The target was an HTH gntR-type domain-containing protein from Rhizobiales bacterium UBA3134.

Target sequence: MKSATDITRARAARPARETAASVILARLRTAILDLSLPPGTALIEKDLTERFGVSRTPVREAIIRLAEERLVDIFPQSGTFVGRIPLAALPEAVIIRKALETAALDLAVDRADASSFAAFDALIARQTALADLSDQNGFHAADEEFHELIALTSGHPGIWRVAQQAKMQIDRCRRLTLPEPGRMHQVIAEHRAILAALRAGERKVARNALDTHLSAVIPDADAIRRQYPDYFT

Starting minibinder sequence: DLEELKERVKKKALKEFEKKADELGDDEIYYRITAFFYINSDGNLMLAVTFDVYDPDDDEPFAIIKYFYNADGNLVAEFEGRYYDR

Modelled complex:
Amino acid sequence: MKSATDITRARAARPARETAASVILARLRTAILDLSLPPGTALIEKDLTERFGVSRTPVREAIIRLAEERLVDIFPQSGTFVGRIPLAALPEAVIIRKALETAALDLAVDRADASSFAAFDALIARQTALADLSDQNGFHAADEEFHELIALTSGHPGIWRVAQQAKMQIDRCRRLTLPEPGRMHQVIAEHRAILAALRAGERKVARNALDTHLSAVIPDADAIRRQYPDYFT
Amino acid sequence: DLEELKERVKKKALKEFEKKADELGDDEIYYRITAFFYINSDGNLMLAVTFDVYDPDDDEPFAIIKYFYNADGNLVAEFEGRYYDR
Repeated sequence: MKSATDITRARAARPARETAASVILARLRTAILDLSLPPGTALIEKDLTERFGVSRTPVREAIIRLAEERLVDIFPQSGTFVGRIPLAALPEAVIIRKALETAALDLAVDRADASSFAAFDALIARQTALADLSDQNGFHAADEEFHELIALTSGHPGIWRVAQQAKMQIDRCRRLTLPEPGRMHQVIAEHRAILAALRAGERKVARNALDTHLSAVIPDADAIRRQYPDYFT
Repeated sequence: DLEELKERVKKKALKEFEKKADELGDDEIYYRITAFFYINSDGNLMLAVTFDVYDPDDDEPFAIIKYFYNADGNLVAEFEGRYYDR
């Protein structure tokens, strides 16, 4: 509350996260979304307590949160299982995502400047390096950052937080197609098209580039269901 | 070596961040710093340094600040995003 010469504020590196339940939730969510815990996997409380080196309480809290996010199914007398992907619900998720991210993009066209373009350039360069290394986890994280940066540039980052909730099941489908030859570099080309339109201030071109990109997120549903029949409802 | 350049640039970025922190408010803040090298579209080596900025006890940042340095260690651009006003 005092003047700059009376500095009582701490400016310190953030300490490590303290709550065991939040750490467990984040790790399980990531494993479910990246399919290292595939649909149908039993989540056995004892195995999780041993794996994470924790008591039962934070494990139970994390599982309850995952069920609330519709990533696991809890059957009181049968156990807890990673949920299957609701393929029929994915088109609506794409519609929601397009509505939200297009609104952010429209505002970003009006607000983007040299600082925004520097941030996008650095991020696309990072995605390219990760794709060259075939680092799918890193690539997905950088992909999330690209869409977040659009919302940050719009001045309304909350748009991205809502879109993230809507796209969790899409993310699981994405993990099945991202390893396909050339797919990561195709995504980068789509991101470059969006950035080029932003740099040019071309609203309709930007909208079309984003629409094309988001339409490409859901792969051929029949092919995926045939290849992974147990993963989908 | 590149690790030494990274650490020197991170120290420079911290000085820039301290100036920005005075603008963010009077309350205590915490930050997480990350940095990576990249090659820009002109083929030049760059270093991006990112600060995620937190209120005490918050799990989510309220701001993100990015600083972009060239290979000579000079700041060439910065970006600020606010997730909410404090």

All structures and effects were computed rather than measured, with each effect judged by comparing predicted interfaces.

The first design took the starting binder as the template and changed Gly81 to Leu in the fourth strand, where the glycine had only grazed target Leu152. When assessed against the target, the variant was predicted to bind far less strongly than the template. It had no reliable bound pose, so its contacts could not be read. Possibly the close approach to the target left no room for leucine.

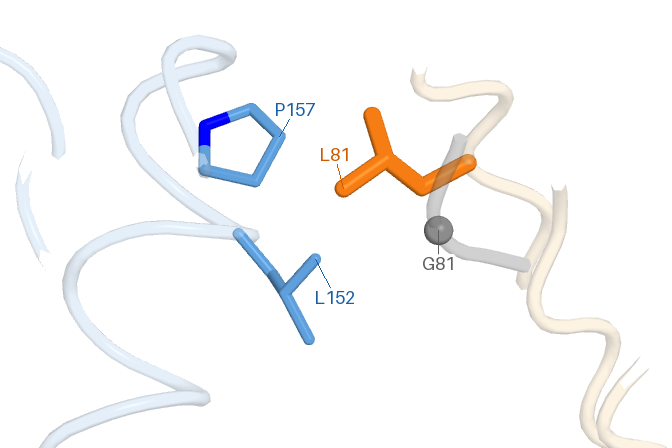
Gly81 to Leu near target Leu152 and Pro157, with the old residue in gray, the new one in orange and target residues in blue. Dashes in these pictures mark polar contacts in a single prediction; only those that persist from model to model count as bonds in the text.

The next mutation was Phe36 to Val, in the binder's first strand, where the ring had rested against target Ala122 and Arg126. With valine in place, predicted binding fell sharply. The binder could not be placed with confidence. A short, branched side chain probably could not cover the helix surface that the ring had reached.

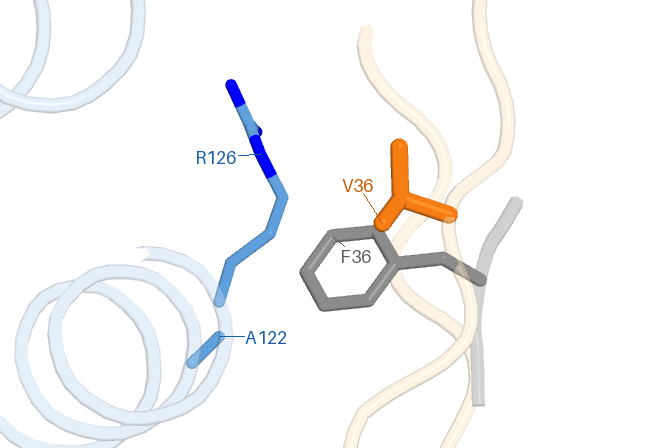
Phe36 to Val beside target Ala122 and Arg126.

On the same strand, Tyr38 to Arg replaced a ring that lay against target Ala122 and Ala125. Following this mutation, the binder was predicted to bind much more weakly. No dependable complex emerged. The alanines offered a small nonpolar patch, which likely suited tyrosine better than a flexible, charged side chain.

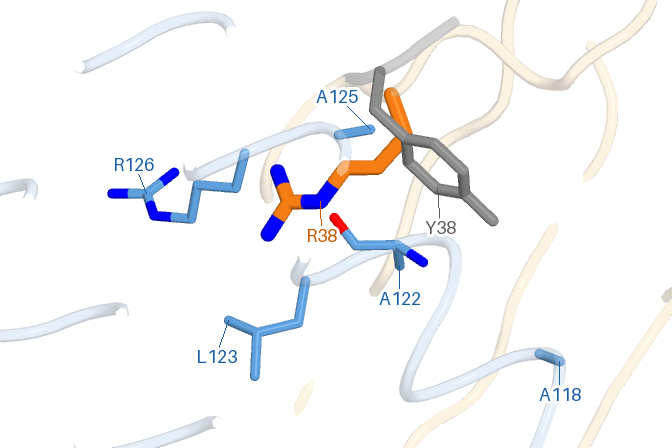
Tyr38 to Arg, overlaid on the template pose, near target Ala122, Ala125 and Arg126.

Phe36 to Leu revisited the binder ring that contacted target Ala122 and Arg126. All told, this variant was expected to bind far more weakly, and its pose was uncertain. Leucine, like valine, kept the position hydrophobic, which suggested that the size or flat face of phenylalanine mattered as well.

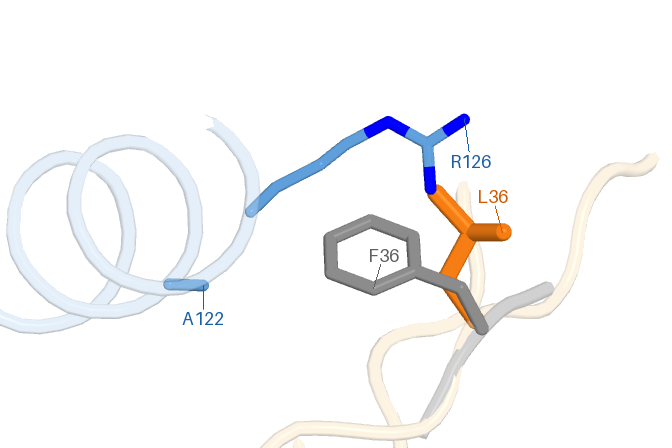
Phe36 to Leu, overlaid on the template pose, beside target Ala122 and Arg126.

One design combined Tyr38 to Ala, Glu78 to Trp and Phe79 to Tyr. Binder Tyr38 had covered target Ala122 and Ala125. In the fourth strand, Glu78 had brushed target Ser115, and Phe79 had nestled among target Ser115, Ser116, Ala119 and Leu149. For the modelled complex, the combination was strongly affinity-reducing, and it left no trustworthy pose. Lost packing at position 38 or a poorly accommodated hydroxyl at 79 could have contributed, but the effects could not be separated.

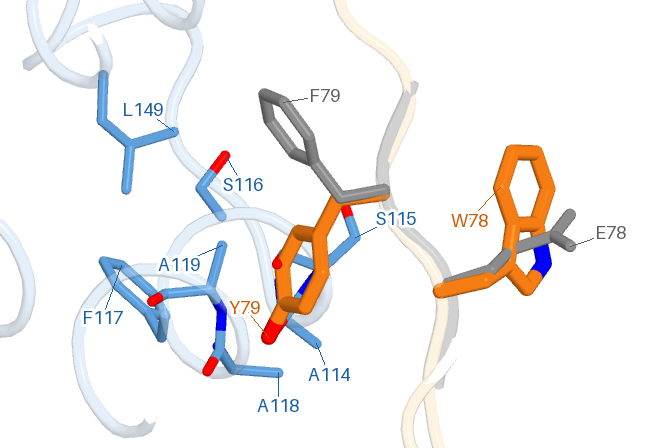
Phe79 to Tyr and Glu78 to Trp, overlaid on the template pose, near target Ser115, Ser116, Ala119 and Leu149.

Glu28 to Val, Asp59 to Trp and Phe68 to Arg came next. In the binder's loops, Glu28 had skimmed target Thr8 and Arg9, and Asp59 had no regular partner. Phe68, in the third strand, had lain across target Ala118, Ala119 and Ala122. With these mutations, the complex was expected to form much less readily. Its geometry was unresolved. Placing a charge on the alanine patch was a plausible cause, though it was not tested alone.

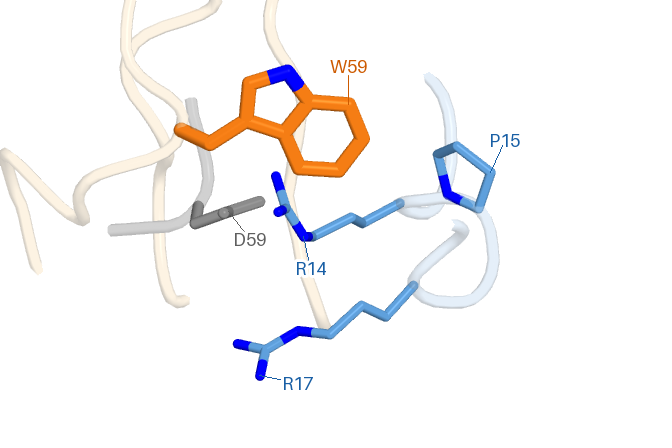
Asp59 to Trp, overlaid on the template pose, near target Arg14, Pro15 and Arg17.

Tyr38 to Trp enlarged the binder ring over target Ala122 and Ala125. On assessment, the variant's predicted binding was far weaker than the template's, with no convincing placement on the target. Since arginine had also fared badly, the site seemed to need tyrosine's particular shape, and aromatic character alone was apparently not enough.

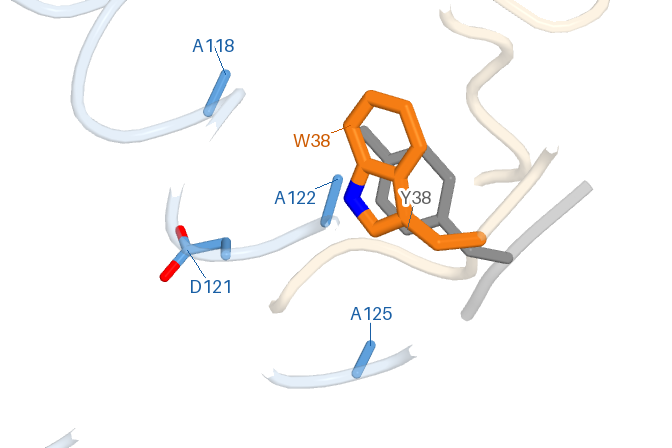
Tyr38 to Trp near target Ala118, Asp121, Ala122 and Ala125.

Asp59 to Ile altered a binder loop residue that had made no lasting target contact. With isoleucine there, predicted binding rose greatly, and this design became the template. Ile59 packed against target Ser22 and the pose shifted. Binder Glu60 now leaned on target Arg161, the backbone of binder Pro61 hydrogen-bonded to that arginine, and binder Lys66 met target Ala119. Exchanging a carboxylate for a nonpolar side chain likely let the loop settle onto the target.

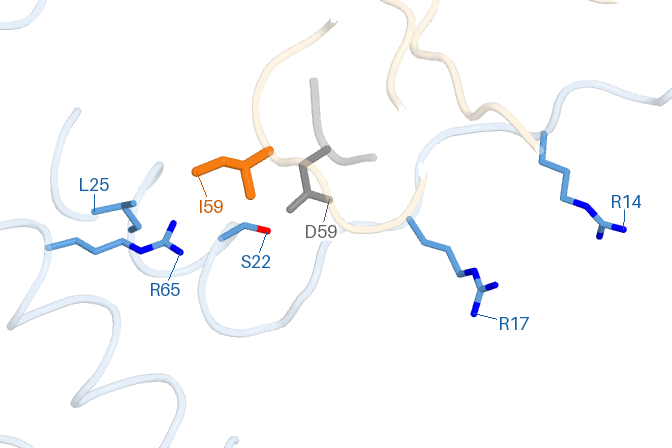
Asp59 to Ile among target Arg14, Arg17, Ser22, Leu25 and Arg65.

Leu24 to Val, Phe36 to Leu and Phe79 to Ser were made on the new template. Binder Leu24, in the helix, had no consistent target contact. Phe36 had touched target Ala122 and Arg126, and Phe79 had touched target Ser115, Ser116, Ala119, Leu149 and Leu152. After these mutations, the binder was predicted to bind much more weakly and had no well-defined pose. Phe36 to Leu had already been costly alone, and removing the ring at 79 may have added to the loss.

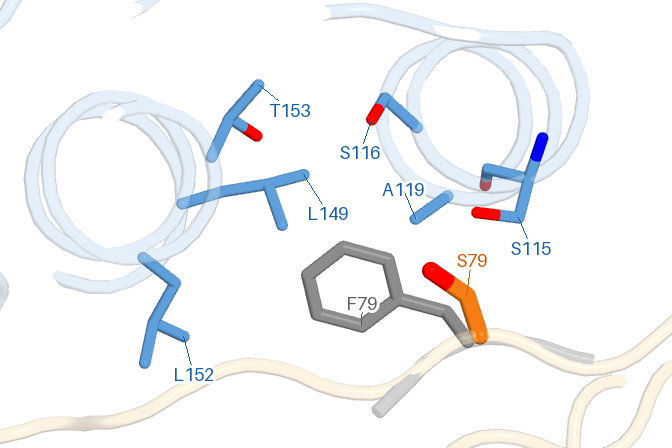
Phe79 to Ser, overlaid on the template pose, near target Ser115, Ser116, Ala119, Leu149 and Leu152.

Phe68 to Ser replaced the binder ring spanning target Ala118, Ala119 and Ala122. Overall, the variant bound far more weakly in the prediction, and no reliable arrangement was found. As with the earlier arginine, a polar residue probably could not stand in for a broad nonpolar face over these alanines.

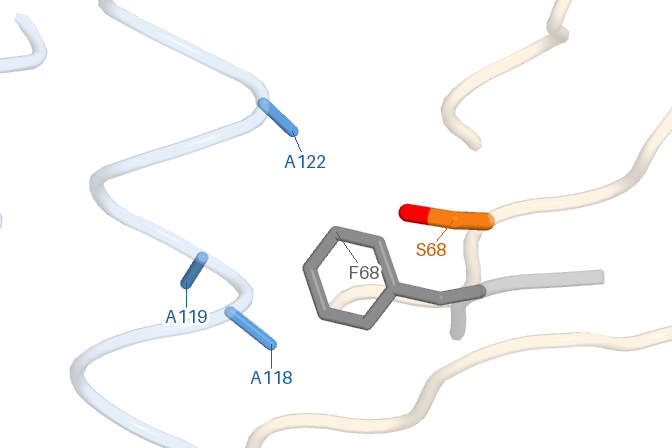
Phe68 to Ser opposite target Ala118, Ala119 and Ala122.

Another design joined Lys6 to Leu, Phe51 to Tyr and Ala77 to His. Binder Lys6, in the helix, and Phe51, in the second strand, had no stable target contacts, while Ala77, in the fourth strand, just reached target Ala118. In the modelled complex this set was affinity-enhancing, and all three mutations joined Ile59 in the template. His77 packed against target Ala114, Ser115 and Ala118, the pose moved, and binder Lys66 left target Ala119. Wider coverage by histidine was the likeliest explanation, although no design isolated it.

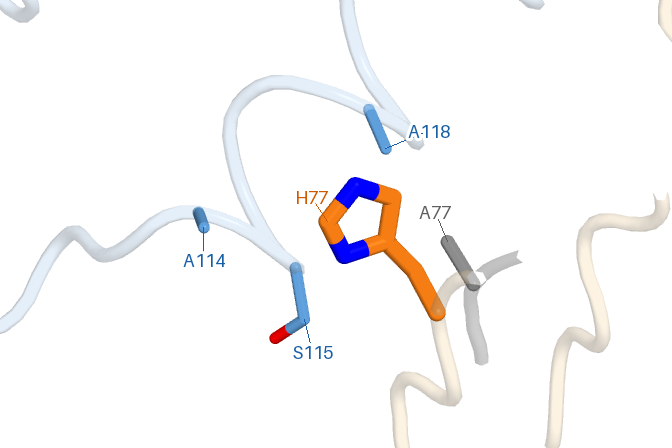
Ala77 to His beside target Ala114, Ser115 and Ala118.

Lys10 to Glu in the binder's helix was combined with Arg32 to Gly and Thr34 to Glu in its first strand. None of the old residues had steadily engaged the target. With these changes, the complex was predicted to form less readily. Glu34 made a salt bridge with target Arg126 in a shifted pose, where binder Ser41 hydrogen-bonded to target Asp121 and binder Tyr83 replaced Phe79 against target Leu152. Binder Glu60 and Pro61 lost target Arg161, which may have outweighed the gains.

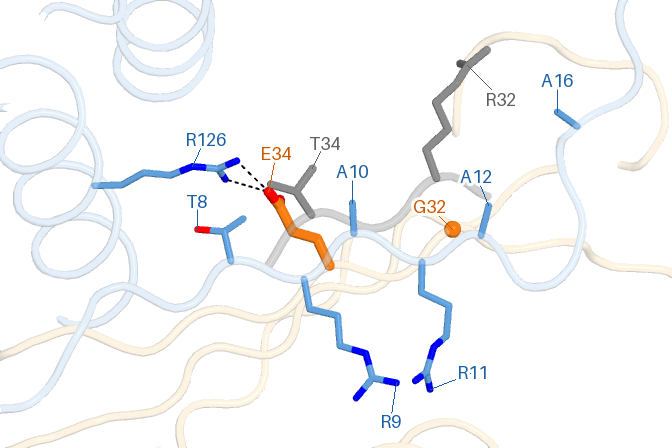
Thr34 to Glu and Arg32 to Gly near target Arg9, Arg11, Ala12 and Arg126.

Thr34 to Glu was then tried with Val53 to Ile and Tyr67 to Gln, all at binder strand positions without persistent target contacts. Assessed for binding, this variant was computed to be weaker than the template. Glu34 now sat near target Glu145, suggesting charge repulsion, and binder His77 lost target Ser115. New contacts from binder Asp22, Tyr30 and Tyr31 to target Arg11, Arg14 and Arg9, respectively, apparently did not compensate.

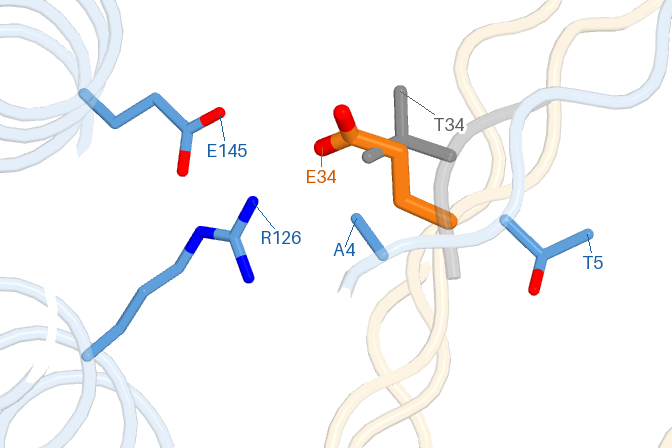
Thr34 to Glu with target Ala4, Thr5, Arg126 and Glu145.

Ala21 to Ile, Ile33 to Glu and Ser41 to Glu followed. Of these binder residues, only Ser41, in a loop, had reached the target, lightly touching its Asp121 and Arg199. With the three in place, predicted binding stayed about level, and the template was kept. Ile21 grazed target Arg11, Glu33 found no steady partner, and Glu41 lay near target Asp121. Any repulsion between those like charges seemed small or was offset.

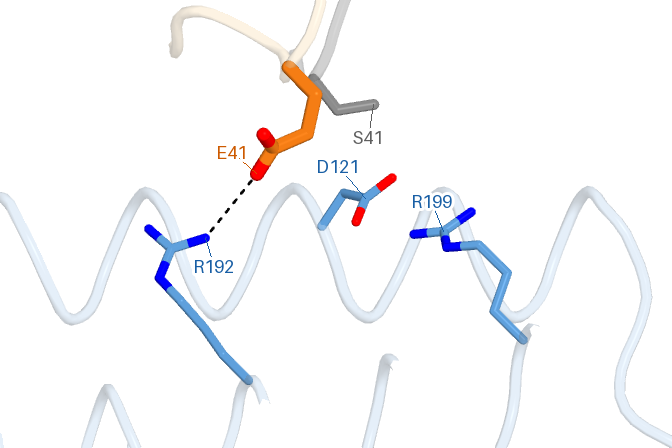
Ser41 to Glu near target Asp121, Arg192 and Arg199.

Arg32 to Gly, Ile33 to Glu and Thr34 to Glu changed a stretch of the binder's first strand that had no sustained target contact. Following these mutations, the binder was expected to bind more weakly. Gly32 and Glu33 brushed the target around Arg11 and Ala12, and Glu34 again paired with target Arg126. The pose shifted with the same gains and losses as in the earlier Gly32 design, including release of target Arg161. Every design with Glu34 had lost ground, which cast suspicion on it, though glycine might also have loosened the strand.

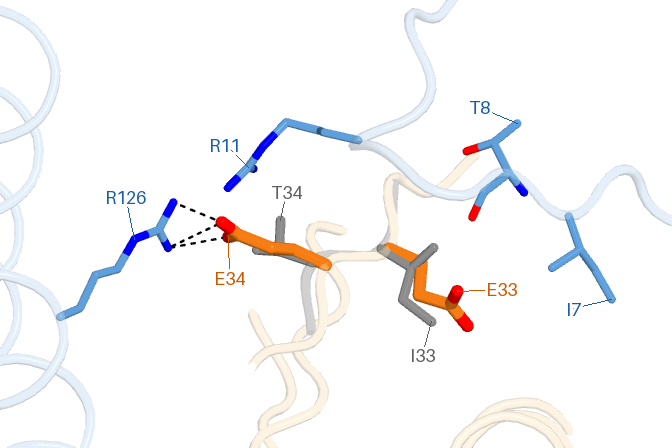
Ile33 to Glu and Thr34 to Glu, with the template overlaid on the new pose, near target Ile7, Thr8, Arg11 and Arg126.

Asp27 to Met changed a binder loop residue with no regular target partner. All told, the variant was predicted to bind about as well as the template, and it was not carried forward. Methionine found no partner either, so a nonpolar side chain probably had nothing to pack against here.

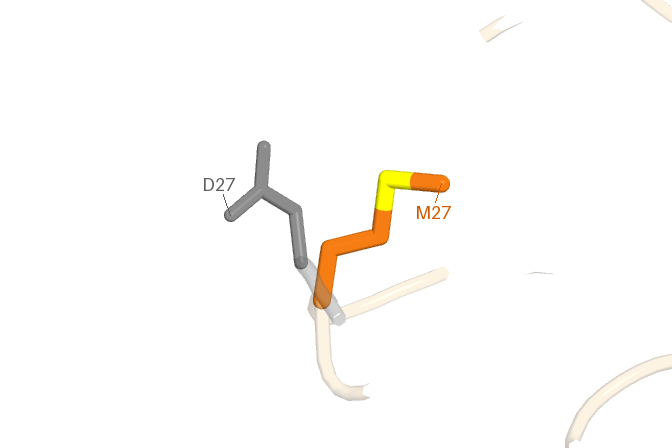
Asp27 to Met, with the template overlaid on the new pose and no target residue close enough to draw.

Asp58 to Glu, Ile59 to Asp and Ile65 to Val were made together. Binder Ile59 had rested on target Ser22, while its loop neighbor Asp58 and third-strand Ile65 had no firm target contacts. For the modelled complex, the combination was affinity-reducing. Asp59 gave up the Ser22 packing and lay near the like charge of target Glu18. Glu58 and Val65 stayed unengaged, and binder Tyr31 gained contact with target Ala10. The return to aspartate was the probable cause, given the earlier benefit of the opposite mutation alone.

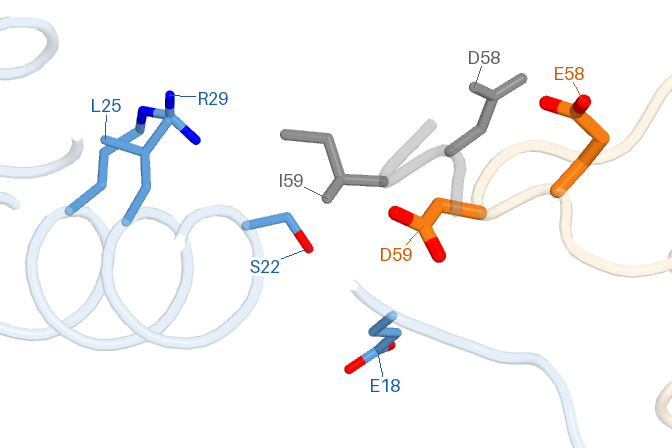
Ile59 to Asp and Asp58 to Glu near target Glu18, Ser22, Leu25 and Arg29.

The best design overall carried Lys6 to Leu, Phe51 to Tyr, Asp59 to Ile and Ala77 to His. It was predicted to bind far more strongly than the starting binder, through a confidently modelled interface.

Final sequence: DLEELLERVKKKALKEFEKKADELGDDEIYYRITAFFYINSDGNLMLAVTYDVYDPDDIEPFAIIKYFYNADGNLVHEFEGRYYDR

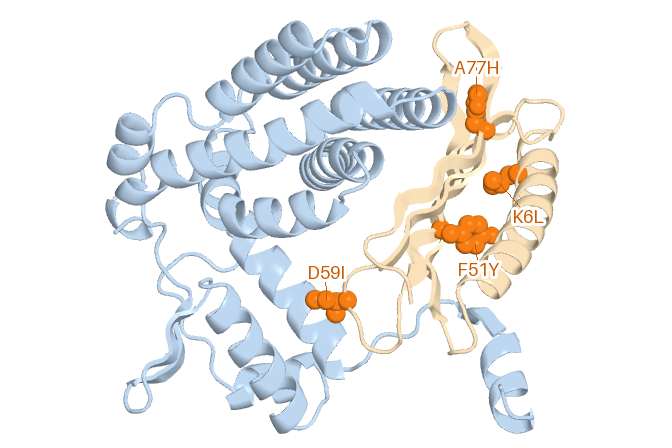
The final complex, with the target in pale blue, the binder in pale orange and side chains that differ from the start as orange spheres.

The predictions favored a binder sheet that laid aromatic rings on the target's alanine-rich helix: Phe36 on target Ala122 and Arg126, Tyr38 on Ala122 and Ala125, and Phe68 on Ala118, Ala119 and Ala122. Binder Phe79 extended this surface to target Ser115, Ser116, Leu149 and Leu152, and His77, gained with two other mutations, covered target Ala114, Ser115 and Ala118. The clearest gain came from nonpolar isoleucine at binder position 59, against target Ser22, with neighboring Glu60 and Pro61 engaging target Arg161. Binder Tyr30 on target Arg14 and binder Tyr83, hydrogen-bonded to target Glu148, completed the interface but were never varied.

The predictions disfavored smaller aliphatic residues at binder position 36, arginine or tryptophan at 38, polar residues at 68, aspartate at 59 and leucine's bulk at Gly81. Combinations that replaced Phe79 or introduced Glu34 also fared worse, even when Glu34 formed a salt bridge.